# Tuning a minibinder against the UPF0102 protein SAMN02745217_01153

Target sequence: MYNKRAVGSEKEQMAAAYLTAAGYRILAANFFTRSGEVDLIAREEEALVFIEVKYRKDLQSGSPLEAIDSKKIRNICKAARYYMYINHIPEDTPCRFDVIGIVGEEVTLIRNAFDAQY

Starting binder sequence: MSEERFRRLAALLLIIVFESPDPELAREAREVLREMRGRPLVLDGEEVREVRGMSPEERREEMRRLVREFRGQ

Predicted structure:
Amino acid sequence: MYNKRAVGSEKEQMAAAYLTAAGYRILAANFFTRSGEVDLIAREEEALVFIEVKYRKDLQSGSPLEAIDSKKIRNICKAARYYMYINHIPEDTPCRFDVIGIVGEEVTLIRNAFDAQY
Amino acid sequence: MSEERFRRLAALLLIIVFESPDPELAREAREVLREMRGRPLVLDGEEVREVRGMSPEERREEMRRLVREFRGQ
């Protein structure tokens, strides 16, 4: 497979496998809207969790722990709200935004990595 | 070592591994992470931000203090 989409899918598959092992139930991947995209959507207990997957080939490519910029956060939040709307999920449902950072093959989960921005 | 201190140590080690310009310190941190293998590294975003706000010297000193506790317990 020499498809760039397949490579991105591989890192998202790594993240999904990690989350499943950590007790998350994956609901969707690559949820795309006009205004933004959410890499993974899952449930952990009662919370609806929106997950951004950040990949770096190595440490010289930058830290996967770097804060996500405000424009990206707003776009993730717009897509998250749309997901909840089309699936008839109440707006008062507990929600969280997590980040999975990947450097090479090392995976780190950051729970509650950023707050919603509207 | 308490769960709280273990989590703190993990955050310090990962920030040092990913962001320290000091290659010997980063190597030291990676070795400790290898010793912690077998326990999932799940971080909290608020703690990551707190650790990132520390000075490099403060991170190094606290990391080494917690490493001694980790290895001595």
């Amino acid at each position: 497979m020499y498809n760039k989409r397949a490579v991105g899918s591989e890192k998202e598959q790594m993240a999904a496998a990690y989350l499943t092992a950590a007790g998350y139930r994956i609901l969707a991947a690559n949820f795309f809207t006009r205004s933004g995209e959410v890499d993974l959507i899952a449930r952990e207990e009662e919370a609806l969790v929106f997950i951004e997957v950040k990949y770096r080939k190595d440490l010289q490519s930058g830290s996967p722990l770097e804060a996500i910029d405000s424009k990206k956060i707003r776009n993730i939040c717009k897509a998250a709200r749309y997901y909840m709307y089309i699936n008839h999920i109440p707006e008062d449902t507990p929600c969280r935004f997590d980040v999975i950072g990947i450097v090479g093959e090392e995976v780190t989960l950051i729970r509650n990595a950023f707050d919603a921005q509207y | 070592m308490s769960e709280e201190r273990f989590r703190r140590l993990a955050a310090l080690l990962l920030i040092i591994v990913f962001e320290s310009p000091d290659p010997e310190l980063a190597r030291e941190a990676r070795e400790v992470l290898r010793e912690m293998r077998g326990r999932p590294l799940v971080l909290d975003g608020e703690e990551v931000r707190e650790v990132r706000g520390m000075s490099p010297e403060e991170r190094r000193e606290e990391m080494r203090r917690l490493v001694r506790e980790f290895r001595g317990q």

The site combines a target strand with nearby loops. The 73-residue binder lays its own short strand, including V42 and L43, along target residues T108 to R111, while its first helix rests on target L59, L65 and V103. All structures and outcomes here are computed, with each effect judged by how a structure prediction model scores the interface and nothing measured in a lab.

## 1. V42→W

What happens when tryptophan replaces this valine in the binder's strand?

Prediction: V42→W ranks worse than the starting design. Valine sits against target L109 and R111, whereas the variant cannot be placed reliably. The indole may be too bulky here, and valine's branched shape generally suits a strand.

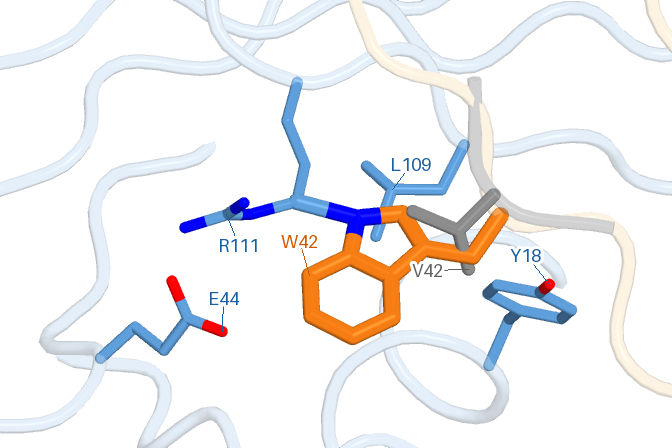
V42→W near target L109 and R111, with the old side chain gray, the new one orange and target residues blue. In every panel, a dashed line is a polar contact in that particular model; the discussion ignores those that don't recur across predictions.

## 2. L43→W

How does tryptophan fare one position along?

Prediction: L43→W is inferior by the score. Leucine touches target T108 while its backbone hydrogen-bonds to target L109 and R111. The variant has no dependable pose, perhaps because the large ring hinders that strand pairing.

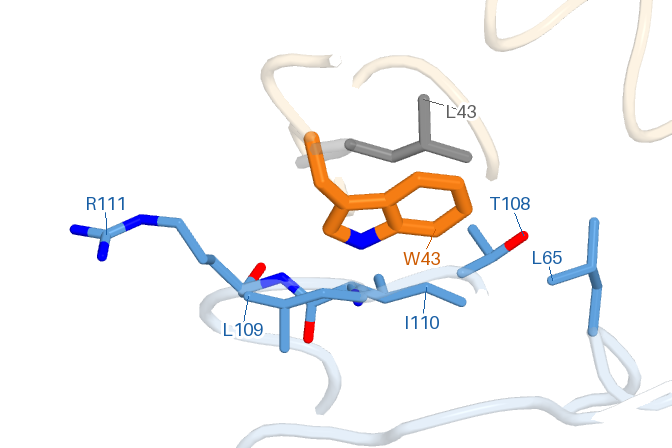
L43→W laid onto the earlier pose, beside target T108 to R111.

## 3. R30→Q

What follows from removing a charge in the binder's second helix?

Prediction: R30→Q brings a large predicted gain and becomes the best design so far. Arginine only grazes target L59, but glutamine settles against both L59 and V103. A shorter, neutral side chain plausibly suits these nonpolar neighbors.

The pose also shifts. Binder V17 gains a backbone hydrogen bond to target R56 and contact with target V103. Binder F18 leaves target L59 and P64 and reaches K54, while binder I15 parts from target L65.

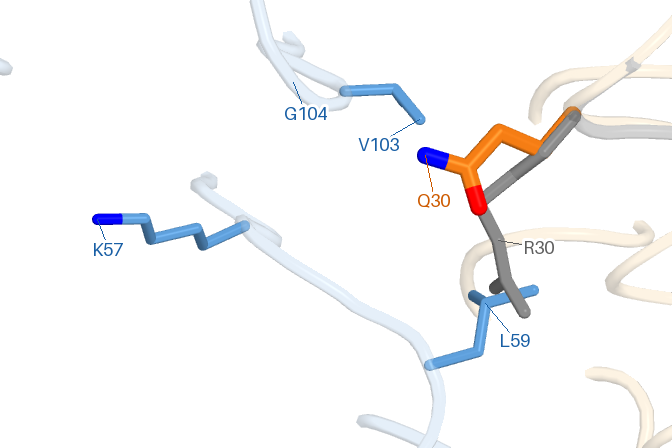
R30→Q near target L59 and V103, with the old binder laid onto the new pose.

## 4. A26→L

What does a larger nonpolar residue do one helical turn earlier?

Prediction: A26→L ranks worse than the best design so far. Alanine hardly reaches target L59, and leucine packs against it. That added contact does not explain the loss.

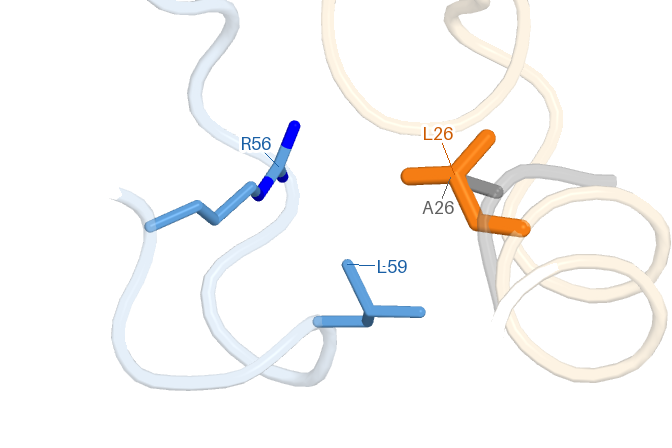
A26→L beside target R56 and L59.

## 5. L14→Q

How does an amide compare with leucine in the binder's first helix?

Prediction: L14→Q is a predicted loss. Glutamine keeps leucine's contact with target T108 and adds a hydrogen bond to it. Contacts form elsewhere too, but binder F18 loses target K54 and Y55, and binder E19 loses target A67. Nonpolar bulk here may help seat the helix.

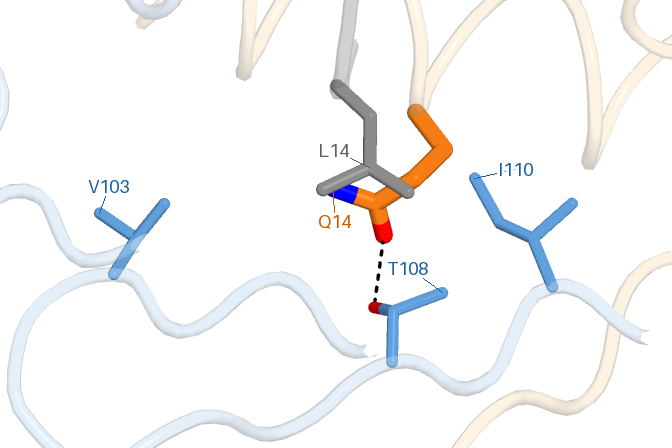
L14→Q among target V103, T108 and I110.

## 6. L43→M

What if the binder's strand carries a flexible methionine?

Prediction: The score puts L43→M below the best design so far. Methionine preserves the backbone bonds and the contact with target T108, and also reaches target I110. Binder E19 loses target A67, but the contacts offer no clear cause.

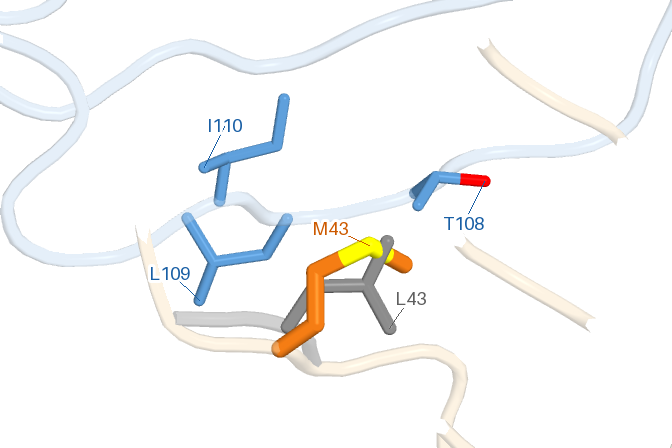
L43→M alongside target T108, L109 and I110.

## 7. L14→N

How does a shorter amide perform at binder position 14?

Prediction: L14→N ranks far worse. Leucine rests on target T108, whereas asparagine scarcely reaches T108 or I110. Despite new contacts elsewhere, binder F18 and E19 lose the same partners as with glutamine. Both variants suggest that this position needs hydrophobic character and sufficient reach.

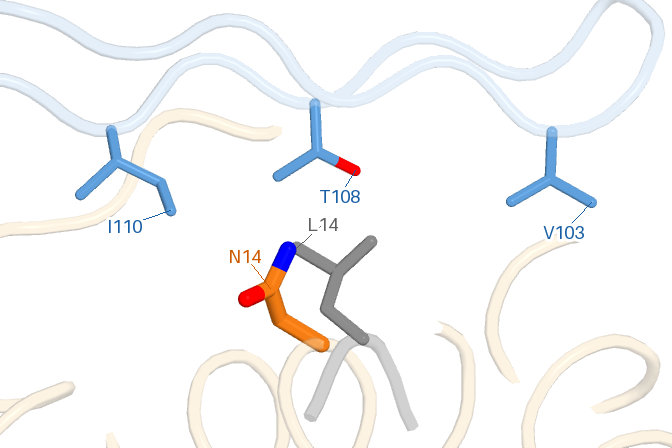
L14→N with target V103, T108 and I110.

## 8. G45→A

What does an added methyl group do where the binder's third helix begins?

Prediction: G45→A produces a large predicted loss. Glycine forms a backbone hydrogen bond with target R111, and with alanine the binder's placement becomes uncertain. Glycine may allow a backbone turn or close approach that alanine resists.

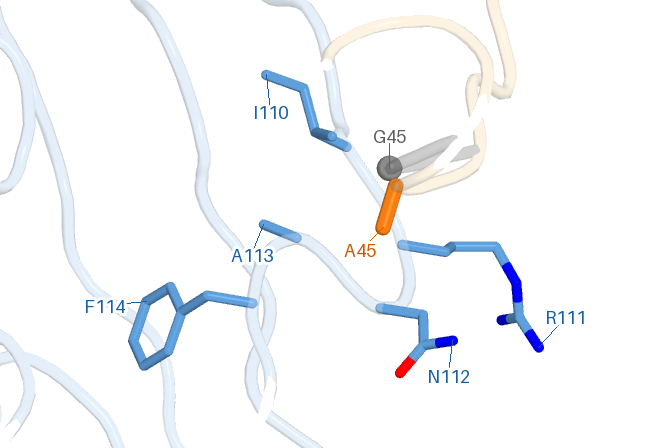
G45→A laid onto the earlier pose, near target R111, N112 and A113.

## 9. E19→L/S20→H

What comes of two mutations where the binder's first helix ends?

Prediction: E19→L/S20→H is inferior by the score. Leucine lies against target A67 as glutamate does, and histidine, like serine, only brushes target P64. These similar contacts leave the loss unexplained, and neither mutation can be singled out.

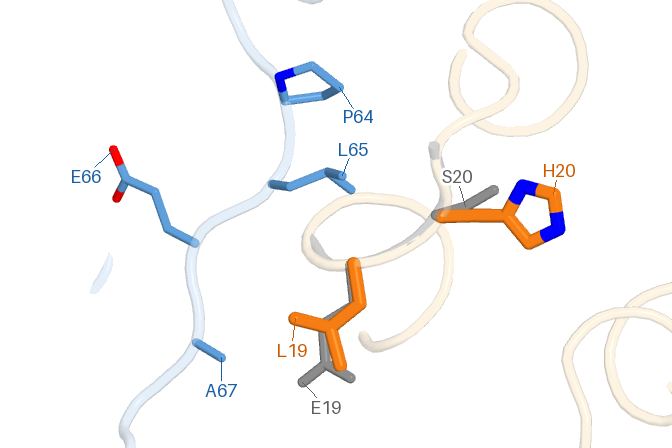
E19→L/S20→H beside target P64 to A67.

## 10. L41→R

How does a positive charge fare in the loop before the binder's strand?

Prediction: L41→R ranks better and joins Q30 in the best design so far. Arginine retains leucine's packing against target T108 and its backbone bond to target L109. It adds a salt bridge with target E106 and hydrogen bonds to target T108 and the V107 backbone. Its long stem probably stands in for leucine while its charged tip engages polar partners. Binder L14 also gains contact with target I110.

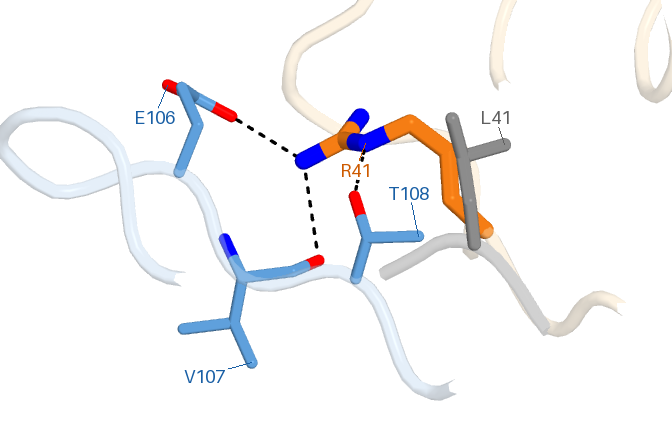
L41→R with target E106, V107 and T108.

## 11. Q30→R/L43→F

What if arginine returns to the second helix while phenylalanine enters the strand?

Prediction: Q30→R/L43→F is far inferior by the score. No trustworthy pose replaces the one in which binder Q30 meets target L59 and V103 and binder L43 pairs with the target strand. Earlier variants cast suspicion on both mutations, but their shares cannot be separated.

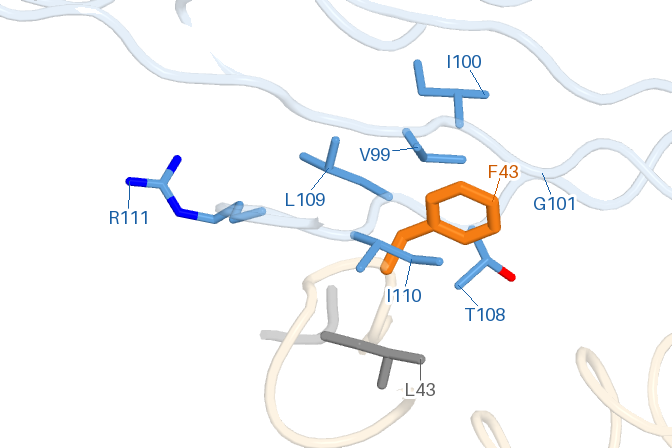
L43→F laid onto the earlier pose, near target G101 and T108 to R111.

## 12. A26→S/V48→R

What is the effect of more polar residues in the binder's second and third helices?

Prediction: A large predicted loss follows A26→S/V48→R. Beforehand, binder A26 skims target L59 and binder V48 rests on target I110. The variant's pose is too uncertain to read. A charge beside nonpolar I110 could be costly, though the arginine is never tested alone.

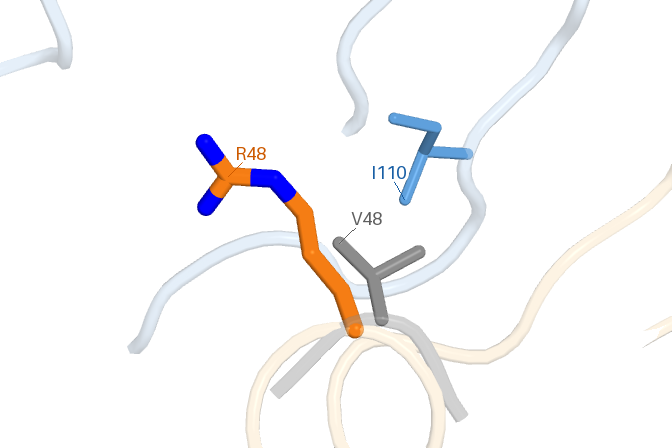
V48→R next to target I110.

## 13. R37→P

What does proline do in the loop after the binder's second helix?

Prediction: R37→P ranks worse. Arginine makes glancing contact with target E106, while proline has no consistent target partner. Binder R39 gains a salt bridge to E106, but binder L33 loses target V103 and binder R41 loses its bond to target V107. Proline's rigidity may reshape the loop.

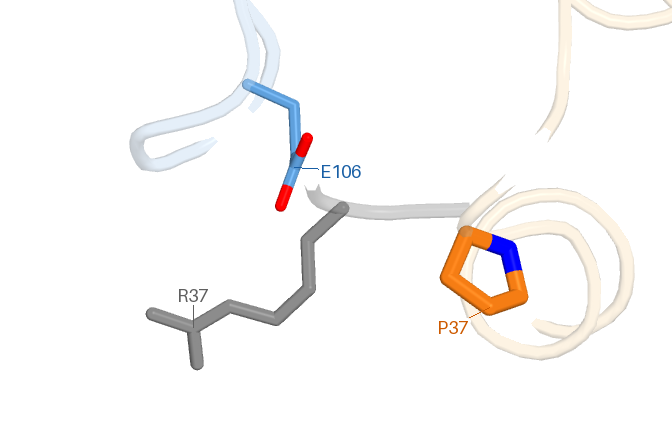
R37→P near target E106.

## 14. F18→Y

How does a hydroxyl on this first-helix ring affect the design?

Prediction: F18→Y is a predicted loss. Phenylalanine nestles among target K54, Y55, R56, L65, G101 and V103. Tyrosine gives up Y55 but adds hydrogen bonds to the target backbone at K54, I102 and L65. These may not repay the cost of stripping water from the hydroxyl.

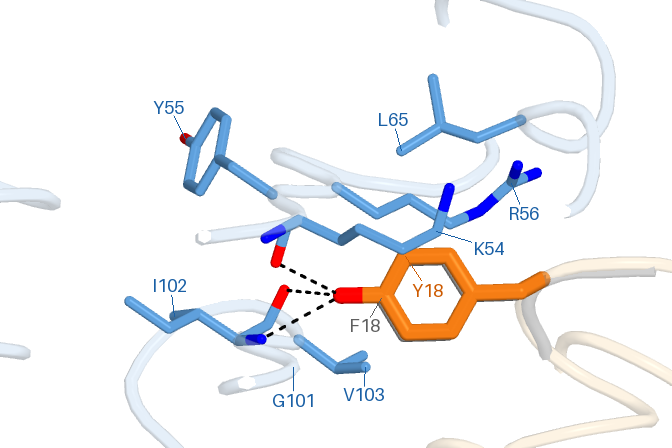
F18→Y among target K54, Y55, L65, I102 and V103.

## 15. G45→A

How does alanine fare at position 45 now that the binder carries R41?

Prediction: G45→A again ranks far worse. This time the pose is readable: the backbone bond to target R111 survives and alanine touches target A113, but binder R49 loses its hydrogen bond to the A113 backbone. The methyl group may disturb a close fit, consistent with the earlier result.

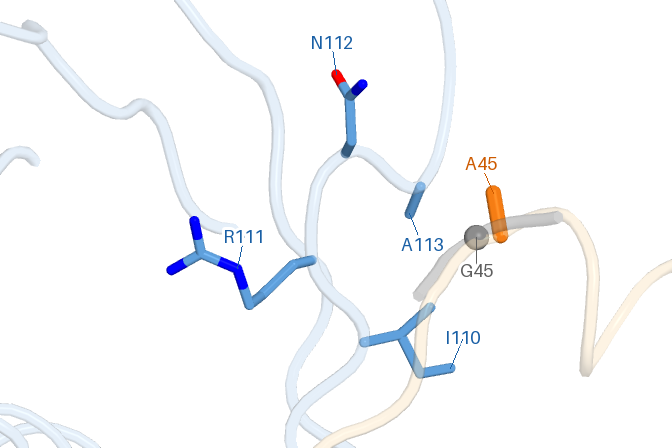
G45→A beside target I110 to A113.

## 16. A26→L/D44→S

What happens when leucine at position 26 accompanies a serine in the binder's strand?

Prediction: A26→L/D44→S is superior by the score, and both mutations enter the best design so far. Binder position 26 remains at the fringe of target L59. Serine, like aspartate, lightly touches target I110 and R111, though no longer N112. These faint contacts do not explain the gain. The earlier loss with A26→L points toward serine or the combination, but that binder lacks R41, so neither mutation is isolated.

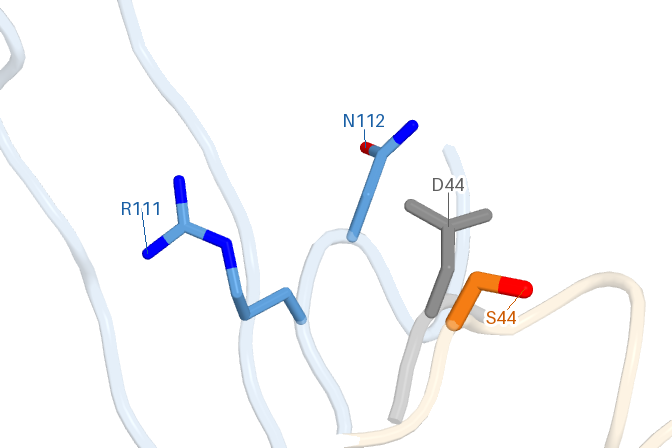
D44→S near target R111 and N112.

## 17. L33→I/R37→Y

What results from changing the binder's second helix and the following loop together?

Prediction: L33→I/R37→Y ranks worse. Isoleucine keeps leucine's contacts with target V103 and E106. Binder R37 by now forms a salt bridge with E106, which tyrosine replaces with simple packing, and binder R34 loses its contact there. The missing charge pair is a plausible cause, although isoleucine may contribute.

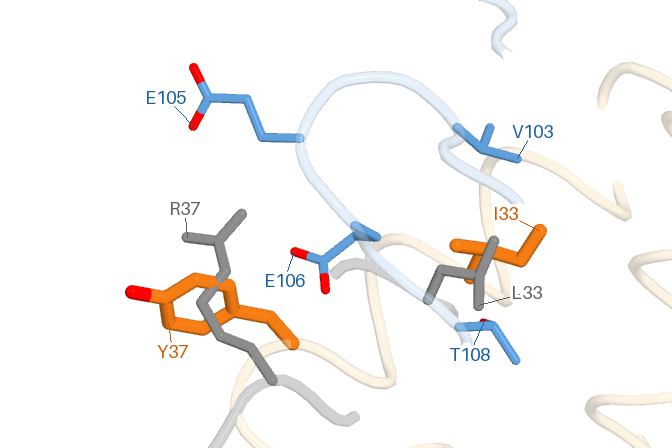
L33→I/R37→Y with target V103 and E106.

## 18. R41→G

What if binder position 41 has no side chain?

Prediction: R41→G is inferior by the score. Glycine keeps the backbone bond to target L109 and gains one to target Y18, but arginine's interactions with target E106, V107 and T108 disappear. Binder L14, F18 and L33 also lose some packing. Backbone bonding apparently cannot replace this side chain.

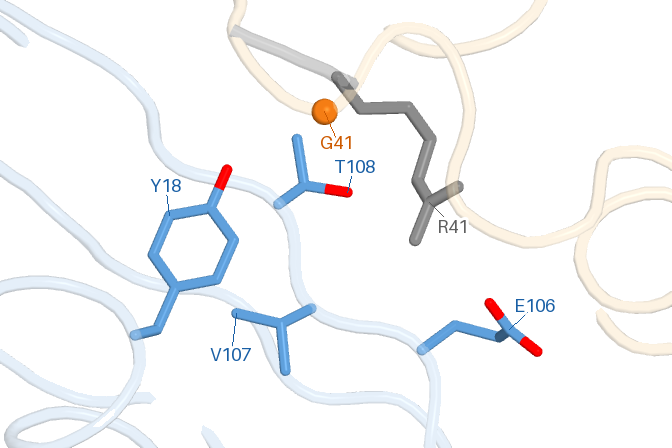
R41→G near target Y18, E106, V107 and T108.

## The resulting design

The best design overall carries A26→L/R30→Q/L41→R/D44→S. It ranks far better than the start, and its interface is predicted with confidence.

Final binder sequence: MSEERFRRLAALLLIIVFESPDPELLREAQEVLREMRGRPRVLSGEEVREVRGMSPEERREEMRRLVREFRGQ

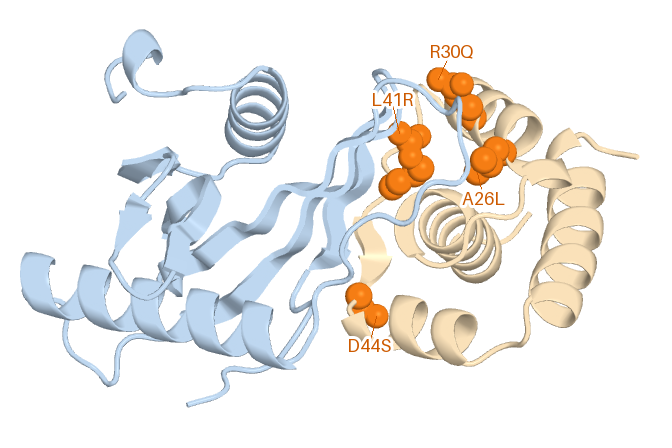
The whole complex, with the target pale blue, the binder pale orange and side chains that differ from the start as orange spheres.

## What this target wants from a binder

The predictions favor a binder whose residues 41 to 45 pair with the backbone of target L109 and R111, with valine at 42, leucine at 43 and glycine at 45. Nonpolar binder side chains support that pairing: L14 covers target T108 and I110, V48 meets target I110, and F18 sits between target K54, L65 and V103, with binder V17 alongside.

Charge is favored where it finds a partner. Binder R41 and R37 pair with target E106, whereas neutral glutamine outranks arginine at binder position 30, facing target L59 and V103. Binder L26 and S44 are supported only as a pair.

The predictions argue against bulky aromatics in the binder's strand, amides at 14, tyrosine at 18, proline at 37, glycine at 41 and alanine at 45. An extra contact or hydrogen bond does not by itself ensure a predicted gain.